# An antibody Fv against a HEPN domain-containing protein

An arginine stood out at this site, projecting from a loop of the target, a HEPN domain-containing protein from Thermoproteaceae, into a cluster of acidic heavy-chain residues. All structures and binding changes here came from computer predictions of each variant's interface, not from measurements.

Target sequence: MAHRWYSRAGRFRALASEFLRRGFYPEACFFAQQSAEFYLKGKLIEVTGARLYTHSILQLLTVLYQTLGRELSEELVRCAKYLTEQYIGSRYPDARMLEYDKDDAEQCIKCMEMIFTNVF

Starting Fv: VH: EVQLVESGGGLVQPGGSLKLSCAASGFTDDDHADNWVRQAPGKGLEWVARILDKENEYDTYYADSVKDRFTISRDDSKNTAYLQMNNLKTEDTAVYYCARLEIENGIVILYWGQGTLVTVSS VL: QTVVTQEPSLTVSPGGTVTLTCGSSTGAVGGRYSINWVQQKPGQAPRGLIGSTSGRLSGTPARFSGSLLGGKAALTLSGVQPEDEAEYYCLLITSGSMVFGGGTKLTVL

The predicted pose of the binder on its target:
Amino acid sequence: MAHRWYSRAGRFRALASEFLRRGFYPEACFFAQQSAEFYLKGKLIEVTGARLYTHSILQLLTVLYQTLGRELSEELVRCAKYLTEQYIGSRYPDARMLEYDKDDAEQCIKCMEMIFTNVF
Amino acid sequence: EVQLVESGGGLVQPGGSLKLSCAASGFTDDDHADNWVRQAPGKGLEWVARILDKENEYDTYYADSVKDRFTISRDDSKNTAYLQMNNLKTEDTAVYYCARLEIENGIVILYWGQGTLVTVSS
Amino acid sequence: QTVVTQEPSLTVSPGGTVTLTCGSSTGAVGGRYSINWVQQKPGQAPRGLIGSTSGRLSGTPARFSGSLLGGKAALTLSGVQPEDEAEYYCLLITSGSMVFGGGTKLTVL
């Protein structure tokens, strides 16, 4: 049932926002990525009943929009690419040359919110 | 390479029961949704039931025409889906296809079996 | 509830072009459904042709293309071959269900 995926996406969304407020910037980005992933997987299950094995927000969004015959905006694509990078970059301390800062986390939250607001 | 094979069809009297099986081979993942679709003689295709994967707690869905009489299930260890049909009626006479729904290369795909005939007649 | 409507029959000459349509009683299909097209020849099981509105499945000839047209789903056959004579079903996939159209019988004369 897609509601289970949406419920977890909502919890991750709230955690991402809280981590930003408390200055935990890698965690804010990780949970922003996880929130978007679960939300988009819920959408795919709702229209197909099947899952797609990926952590790529871009792949999930592209497949969902192709499945429904919808056009993707450039802004959504940019956000999906950015969030996709956070799965690796925010989980492994040595995955990025530069540490996460507040601007990174704010961008993660902005992109997460773009997904929730613009994907149905 | 991939194959779906239905079995268990036959002749049954109204009010009787049958259990259909759909054995799958050549598939590598369990993240699919299994469906039953039927086709009455000379008629079009009609969706009957769906069962989701383990991560979706095997949630089930039914067409109104079969709700409370038919039960879909699956056994991932045998890569097999089932349709238990109870209180069969003459209007349930059809070829029953299993259809496996997957996402492959970004495309929603239905794989089809060859069908098994169920005849409900006195 | 949802009724999916297709042309009952269409005729096309070999080498010609034909477009089959698929509409919903509940409004425009674009952006609301996962849309698939299925071919069935007499005495045979259904065969998937198009998924996700426009994606060709493996083995689907390039002359088949899927699209959205005026609030309906469309299957266009360009350069039709005699072996394309078949019944074509559109399929709308929604949350927890599938709805097939009544089918279009394509005759190639």

Binder residues carry H: (heavy) or L: (light), and target residues have no prefix. Numbering is sequential along each chain.

## 1. H:N56S/L:S52T

H:Asn56 in CDR-H2 hydrogen-bonded to Trp5 and lay against Ile45, while L:Ser52 in CDR-L2 touched Gln66 and hydrogen-bonded to Thr67. The variant's predicted binding fell below that of the starting sequence, and no reliable pose emerged. Serine may have been too short to reach Trp5, though either mutation could have been responsible.

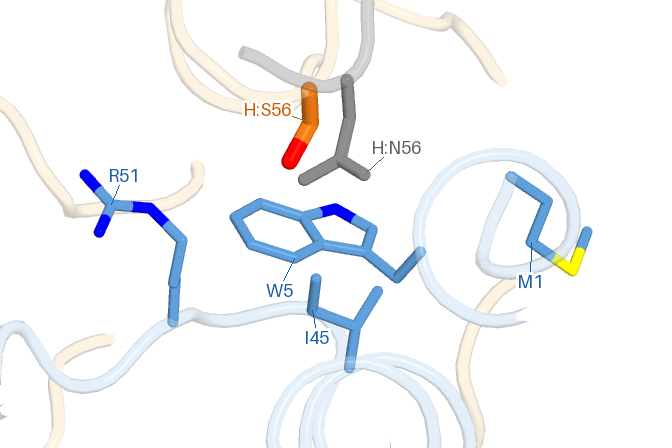
H:N56S near Trp5 and Ile45, with the old side chain gray, the new one orange and target residues blue. In every panel, a dashed line is a polar contact in that particular model; the text follows the consensus of the predictions, so the two can differ.

## 2. L:S95G

L:Ser95 in CDR-L3 rested against Glu46, their backbones hydrogen-bonded. Following this mutation, the Fv was predicted to bind far more strongly, and it became the parent sequence.

Glycine kept the backbone bond. H:Arg50 gained a hydrogen bond to the Thr48 backbone, and H:Tyr61 replaced H:Asp59 against Met1, while H:Val108 left Thr48 and L:Ser52 lost its bond to Thr67. Removing the side chain probably let the loop settle more comfortably against the helix end.

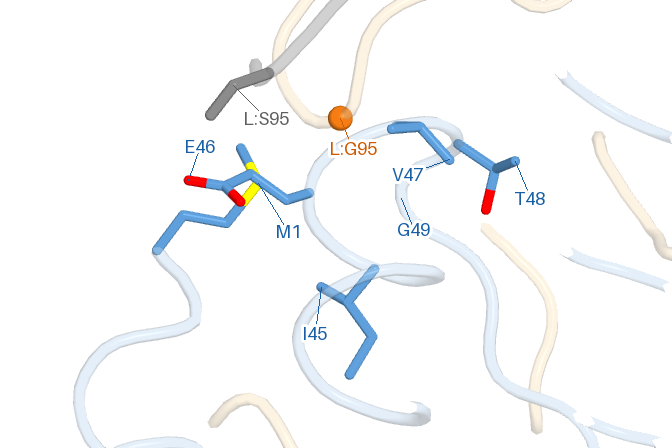
L:S95G beside Glu46, Val47 and Thr48.

## 3. H:D31N/L:S34A

H:Asp31 in CDR-H1 met Arg51 through packing and a backbone hydrogen bond; L:Ser34 in CDR-L1 grazed Thr67 and Leu68. The pair was expected to strengthen the complex and was carried forward.

Asparagine added a hydrogen bond to the Arg51 backbone, and alanine also brushed Val47. An amide can donate a hydrogen bond where a carboxylate cannot, a plausible source of the gain, although the mutations were made together.

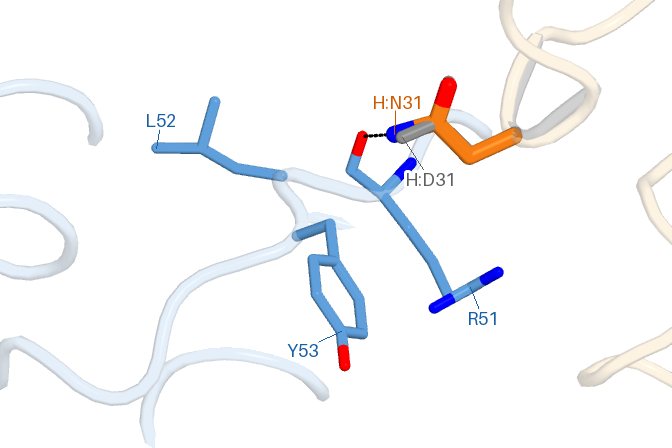
H:D31N beside Arg51, Leu52 and Tyr53.

## 4. H:D53S/L:G31F

H:Asp53 in CDR-H2 formed a salt bridge with Arg51, and the backbone of L:Gly31 in CDR-L1 bonded to Leu68 and Arg70. Next to the parent sequence, this variant was predicted to bind far worse.

Serine made no lasting contact, and H:Asn31 lost part of its hold on Arg51. Phenylalanine lay against Gly69 and Arg70 but gave up the Leu68 bond. Losses in both patches probably outweighed the added packing.

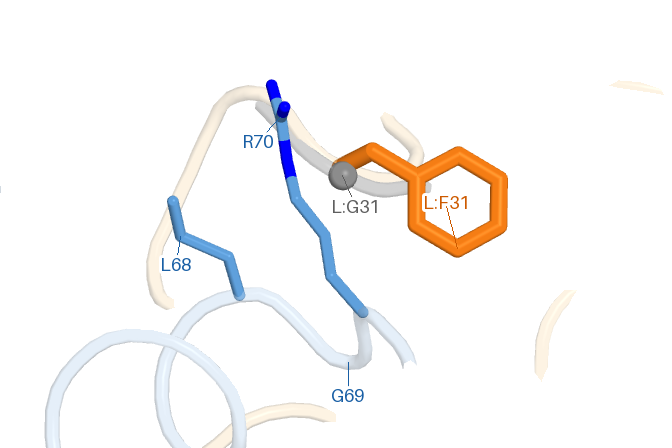
L:G31F beside Leu68, Gly69 and Arg70.

## 5. H:R50K/H:G106E/L:G31L

H:Arg50 in CDR-H2 bonded to the Thr48 backbone, H:Gly106 in CDR-H3 skimmed Val63, Gln66 and Thr67, and L:Gly31 held Leu68 and Arg70. For these mutations, the prediction was weaker binding.

Lysine only grazed Thr48, glutamate reached Val63, and leucine kept the backbone bonds while contacting Gly69 and Arg70. I suspect the lost arginine hydrogen bond, since lysine has less reach, but that change was not isolated.

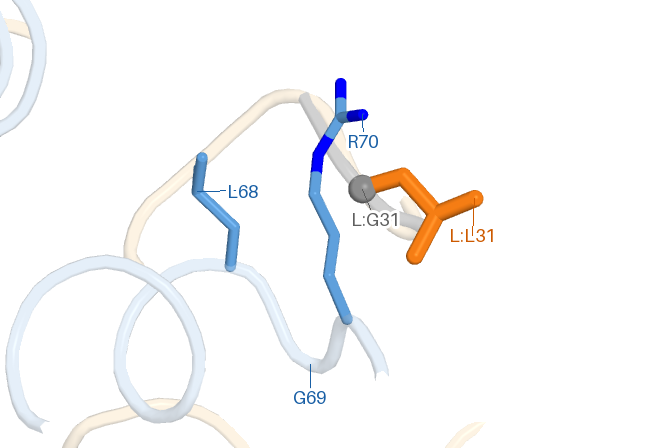
L:G31L beside Leu68, Gly69 and Arg70.

## 6. H:G106Q

H:Gly106, in glancing contact with Val63, Gln66 and Thr67, became glutamine. Modelled binding roughly matched that of the parent sequence, which was retained. Glutamine leaned on Val63, so there appeared to be room here, but little reward for filling it.

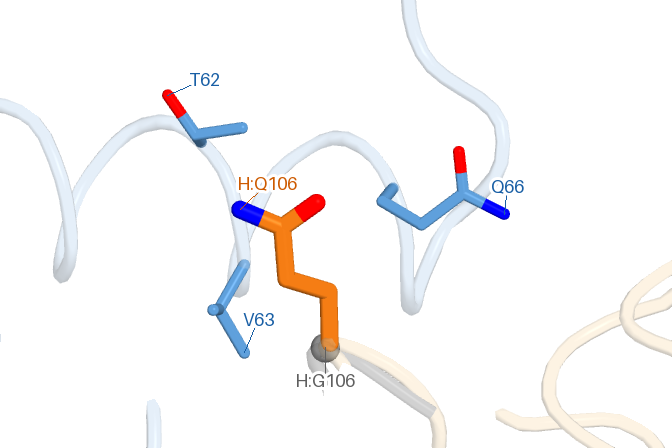
H:G106Q near Thr62, Val63 and Gln66.

## 7. H:D53Y/L:G95Y

Tyrosines replaced H:Asp53, the salt-bridge partner of Arg51, and L:Gly95, the backbone partner of Glu46. Afterwards, the Fv was predicted to bind far more weakly and could not be placed with confidence. Losing the charge and crowding the helix end were both plausible causes.

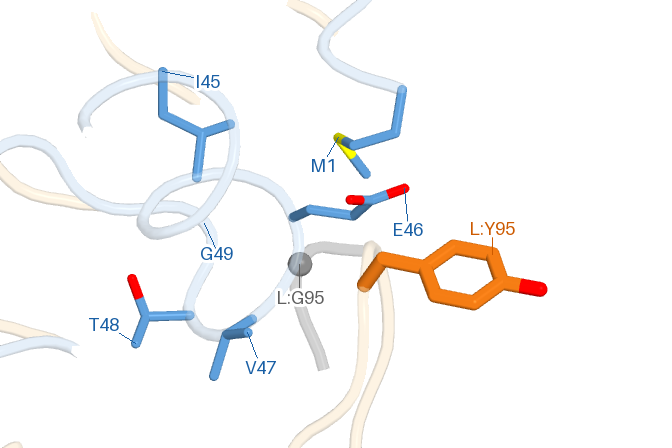
L:G95Y laid onto the earlier design's pose, near Ile45, Glu46 and Val47.

## 8. H:I107V/L:A34L

H:Ile107 in CDR-H3 brushed Gln66, and L:Ala34 lightly touched Val47, Thr67 and Leu68. These mutations were expected to weaken the complex greatly.

Valine had no stable contact, while leucine pressed against Thr48 and Thr67. Contacts appeared at Val63 and Gln66, but the H:Asn56 bond to Trp5 disappeared and the grip on Arg51 loosened. The larger leucine may have acted as a wedge, shifting the whole interface.

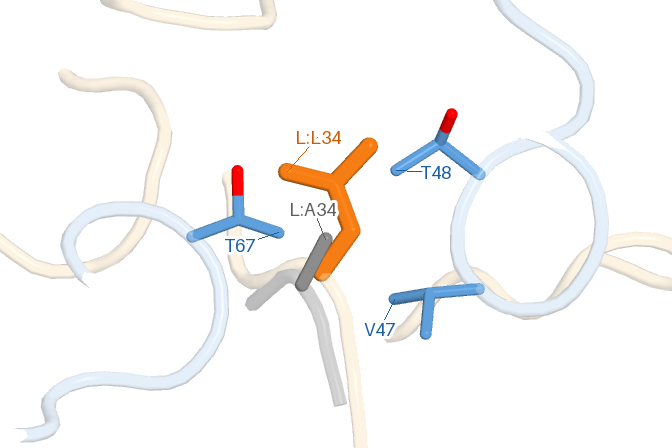
L:A34L among Val47, Thr48 and Thr67.

## 9. H:N56W/L:G95I

H:Asn56 engaged Trp5 and Ile45, and L:Gly95 bonded to the Glu46 backbone. Compared with the parent sequence, the variant bound far worse in the prediction, leaving no trustworthy pose. Both mutations added bulk where the fit was probably close, and their effects could not be separated.

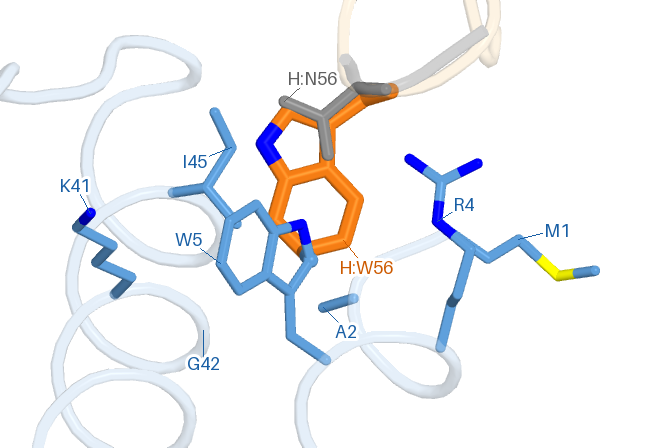
H:N56W near Arg4, Trp5 and Ile45.

## 10. H:I107V

H:Ile107, just touching Gln66, was now shortened on its own. Computed binding paralleled that of the parent sequence, so isoleucine stayed. Valine made the same faint contact, which pointed to L:A34L as the likely cause of the loss in variant 8.

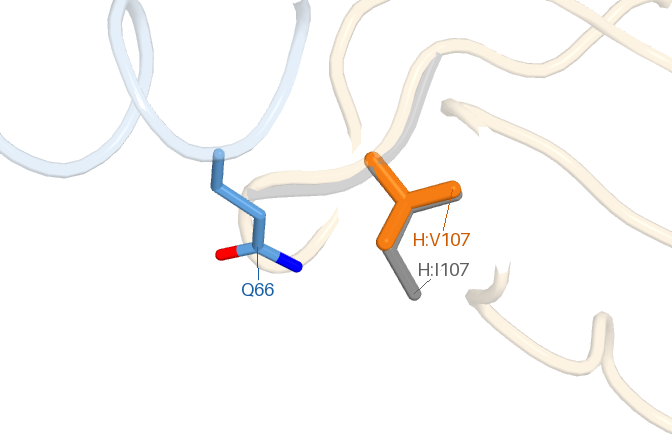
H:I107V beside Gln66.

## 11. L:I35D

L:Ile35 in CDR-L1 had no persistent contact with the target. With aspartate there, the Fv was predicted to bind more weakly. Aspartate made no steady contact either, so the contacts did not explain the result. A charge may have disturbed hydrophobic packing that supported the loop.

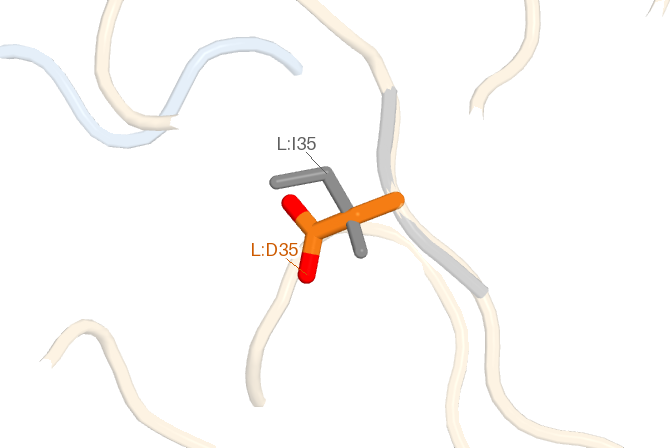
L:I35D, with no target residue close enough to draw.

## 12. H:D29F/L:R32K/L:T53I

H:Asp29 in CDR-H1 had no regular target partner, L:Arg32 in CDR-L1 grazed Leu68, and L:Thr53 in CDR-L2 grazed Thr67. Together, the mutations were expected to strengthen the complex, and all entered the parent sequence.

Phenylalanine brushed Tyr53, lysine still skimmed Leu68, and isoleucine settled against Leu68. That aliphatic pairing was the most visible gain, although the credit could not be assigned to one mutation.

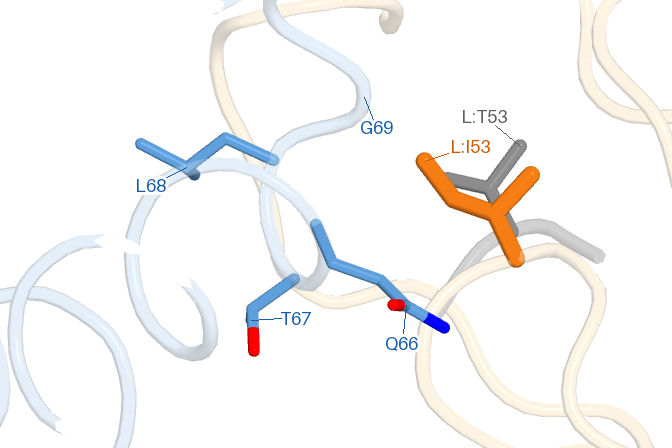
L:T53I near Gln66, Thr67 and Leu68.

## 13. H:E55D/H:L101W

H:Glu55 in CDR-H2 lay against Trp5 and formed a salt bridge with Arg51; H:Leu101 in CDR-H3 rested on Thr48. Beside the parent sequence, this variant was predicted to bind much worse.

Aspartate kept the bridge but lost Trp5, and tryptophan spread across Thr48, Gly49 and Ala50. H:Arg50 lost its Thr48 bond, while H:Asn31 and H:Asp53 lost some contact with Arg51. The shorter acid, the larger ring or both probably unseated this target loop.

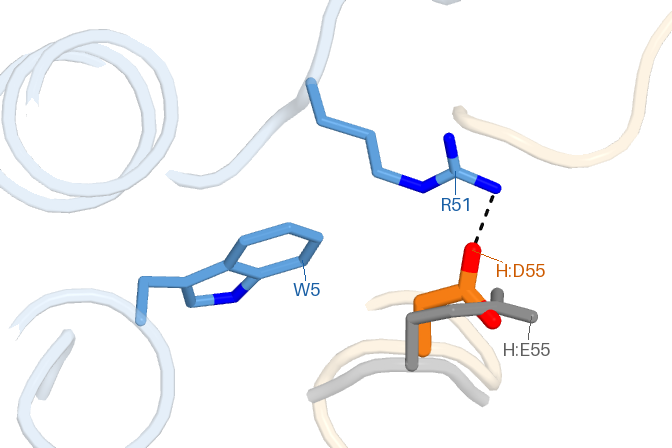
H:E55D beside Trp5 and Arg51.

## 14. H:E57D/L:A34S

H:Glu57 in CDR-H2 formed a salt bridge with Arg4, and L:Ala34 skimmed Val47, Thr67 and Leu68. The variant was predicted to bind about as well as the parent sequence and was not adopted.

Both new residues preserved those contacts. The apparent tolerance for restoring serine suggested that H:D31N had mattered more in variant 3.

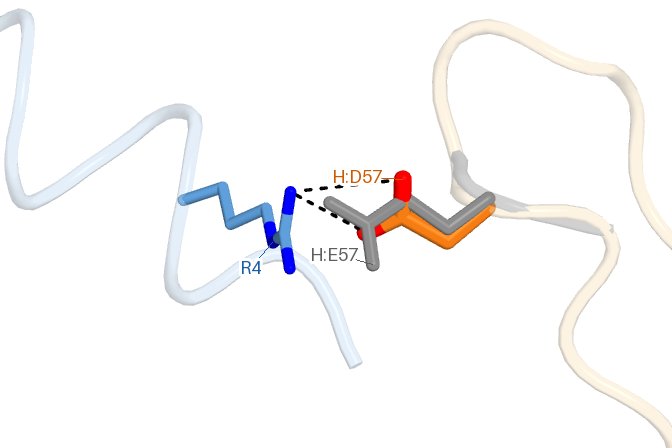
H:E57D beside Arg4.

## 15. H:E57Q

This mutation removed the charge that paired H:Glu57 with Arg4. The prediction was essentially unchanged binding, and the parent sequence stood. Glutamine still lay against Arg4 without the salt bridge, suggesting that this ion pair contributed little.

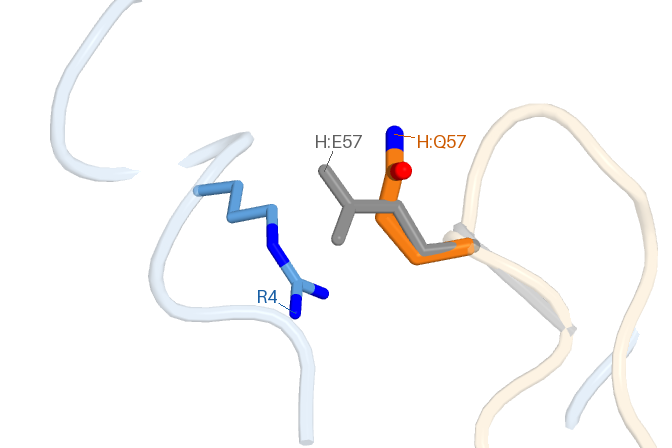
H:E57Q beside Arg4.

## 16. H:L52K/H:E55D/L:I53L

H:Leu52 in CDR-H2 covered Gly49, H:Glu55 engaged Trp5 and Arg51, and L:Ile53 contacted Leu68. Predicted binding fell far short of the parent sequence's, and the pose was too uncertain to interpret. Burying lysine against Gly49 could have been costly, as could shortening the acid or reshaping the Leu68 contact.

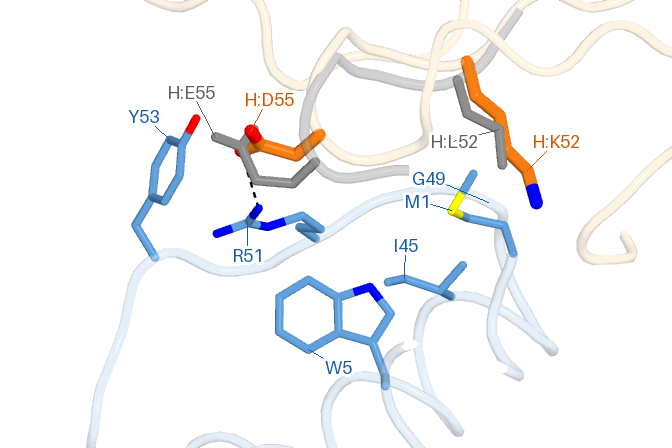
H:E55D and H:L52K near Trp5, Gly49 and Arg51.

## What the target wants

Variant 12 was the best overall, carrying H:D29F/H:D31N/L:R32K/L:S34A/L:T53I/L:S95G. It was predicted to bind far better than the start, with a confidently modelled interface.

Final Fv: VH: EVQLVESGGGLVQPGGSLKLSCAASGFTFDNHADNWVRQAPGKGLEWVARILDKENEYDTYYADSVKDRFTISRDDSKNTAYLQMNNLKTEDTAVYYCARLEIENGIVILYWGQGTLVTVSS VL: QTVVTQEPSLTVSPGGTVTLTCGSSTGAVGGKYAINWVQQKPGQAPRGLIGSISGRLSGTPARFSGSLLGGKAALTLSGVQPEDEAEYYCLLITGGSMVFGGGTKLTVL

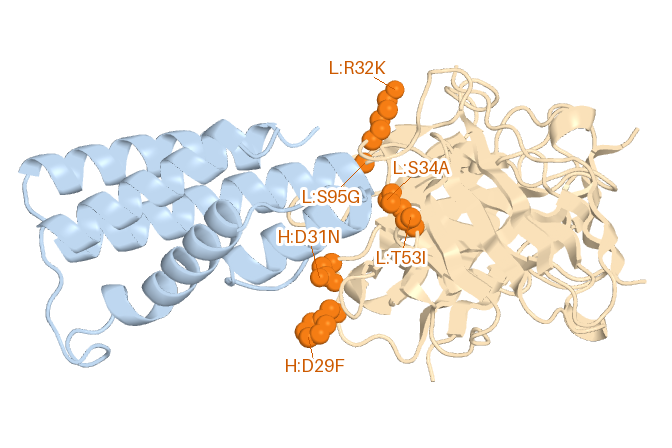
The final complex, with the target pale blue, the binder pale orange and side chains that differ from the start as orange spheres.

The predictions favored surrounding Arg51 with an amide at H:Asn31 and acids at H:Asp53 and H:Glu55, with H:Asn56 bonding to Trp5 nearby. Along the Leu44 to Leu52 stretch, the favored design placed aliphatic H:Leu52, H:Leu101, H:Ile103 and H:Val108, while H:Arg50 reached the Thr48 backbone.

In the light chain, the clearest preference was L:Gly95 against Glu46. The predictions also favored alanine or serine at L:34, hydrophobic L:Ile35 and, less certainly, L:Gly31 and L:Ile53 beside Leu68. H:Glu57, H:Gly106 and H:Ile107 tolerated the single mutations tried.

The changes to avoid, mostly inferred from combined mutations, were removing or shortening the acids around Arg51, replacing H:Asn56, charging hydrophobic positions, and adding bulk at L:Ala34, L:Gly95 or H:Leu101. Extra local packing often came with lost hydrogen bonds elsewhere.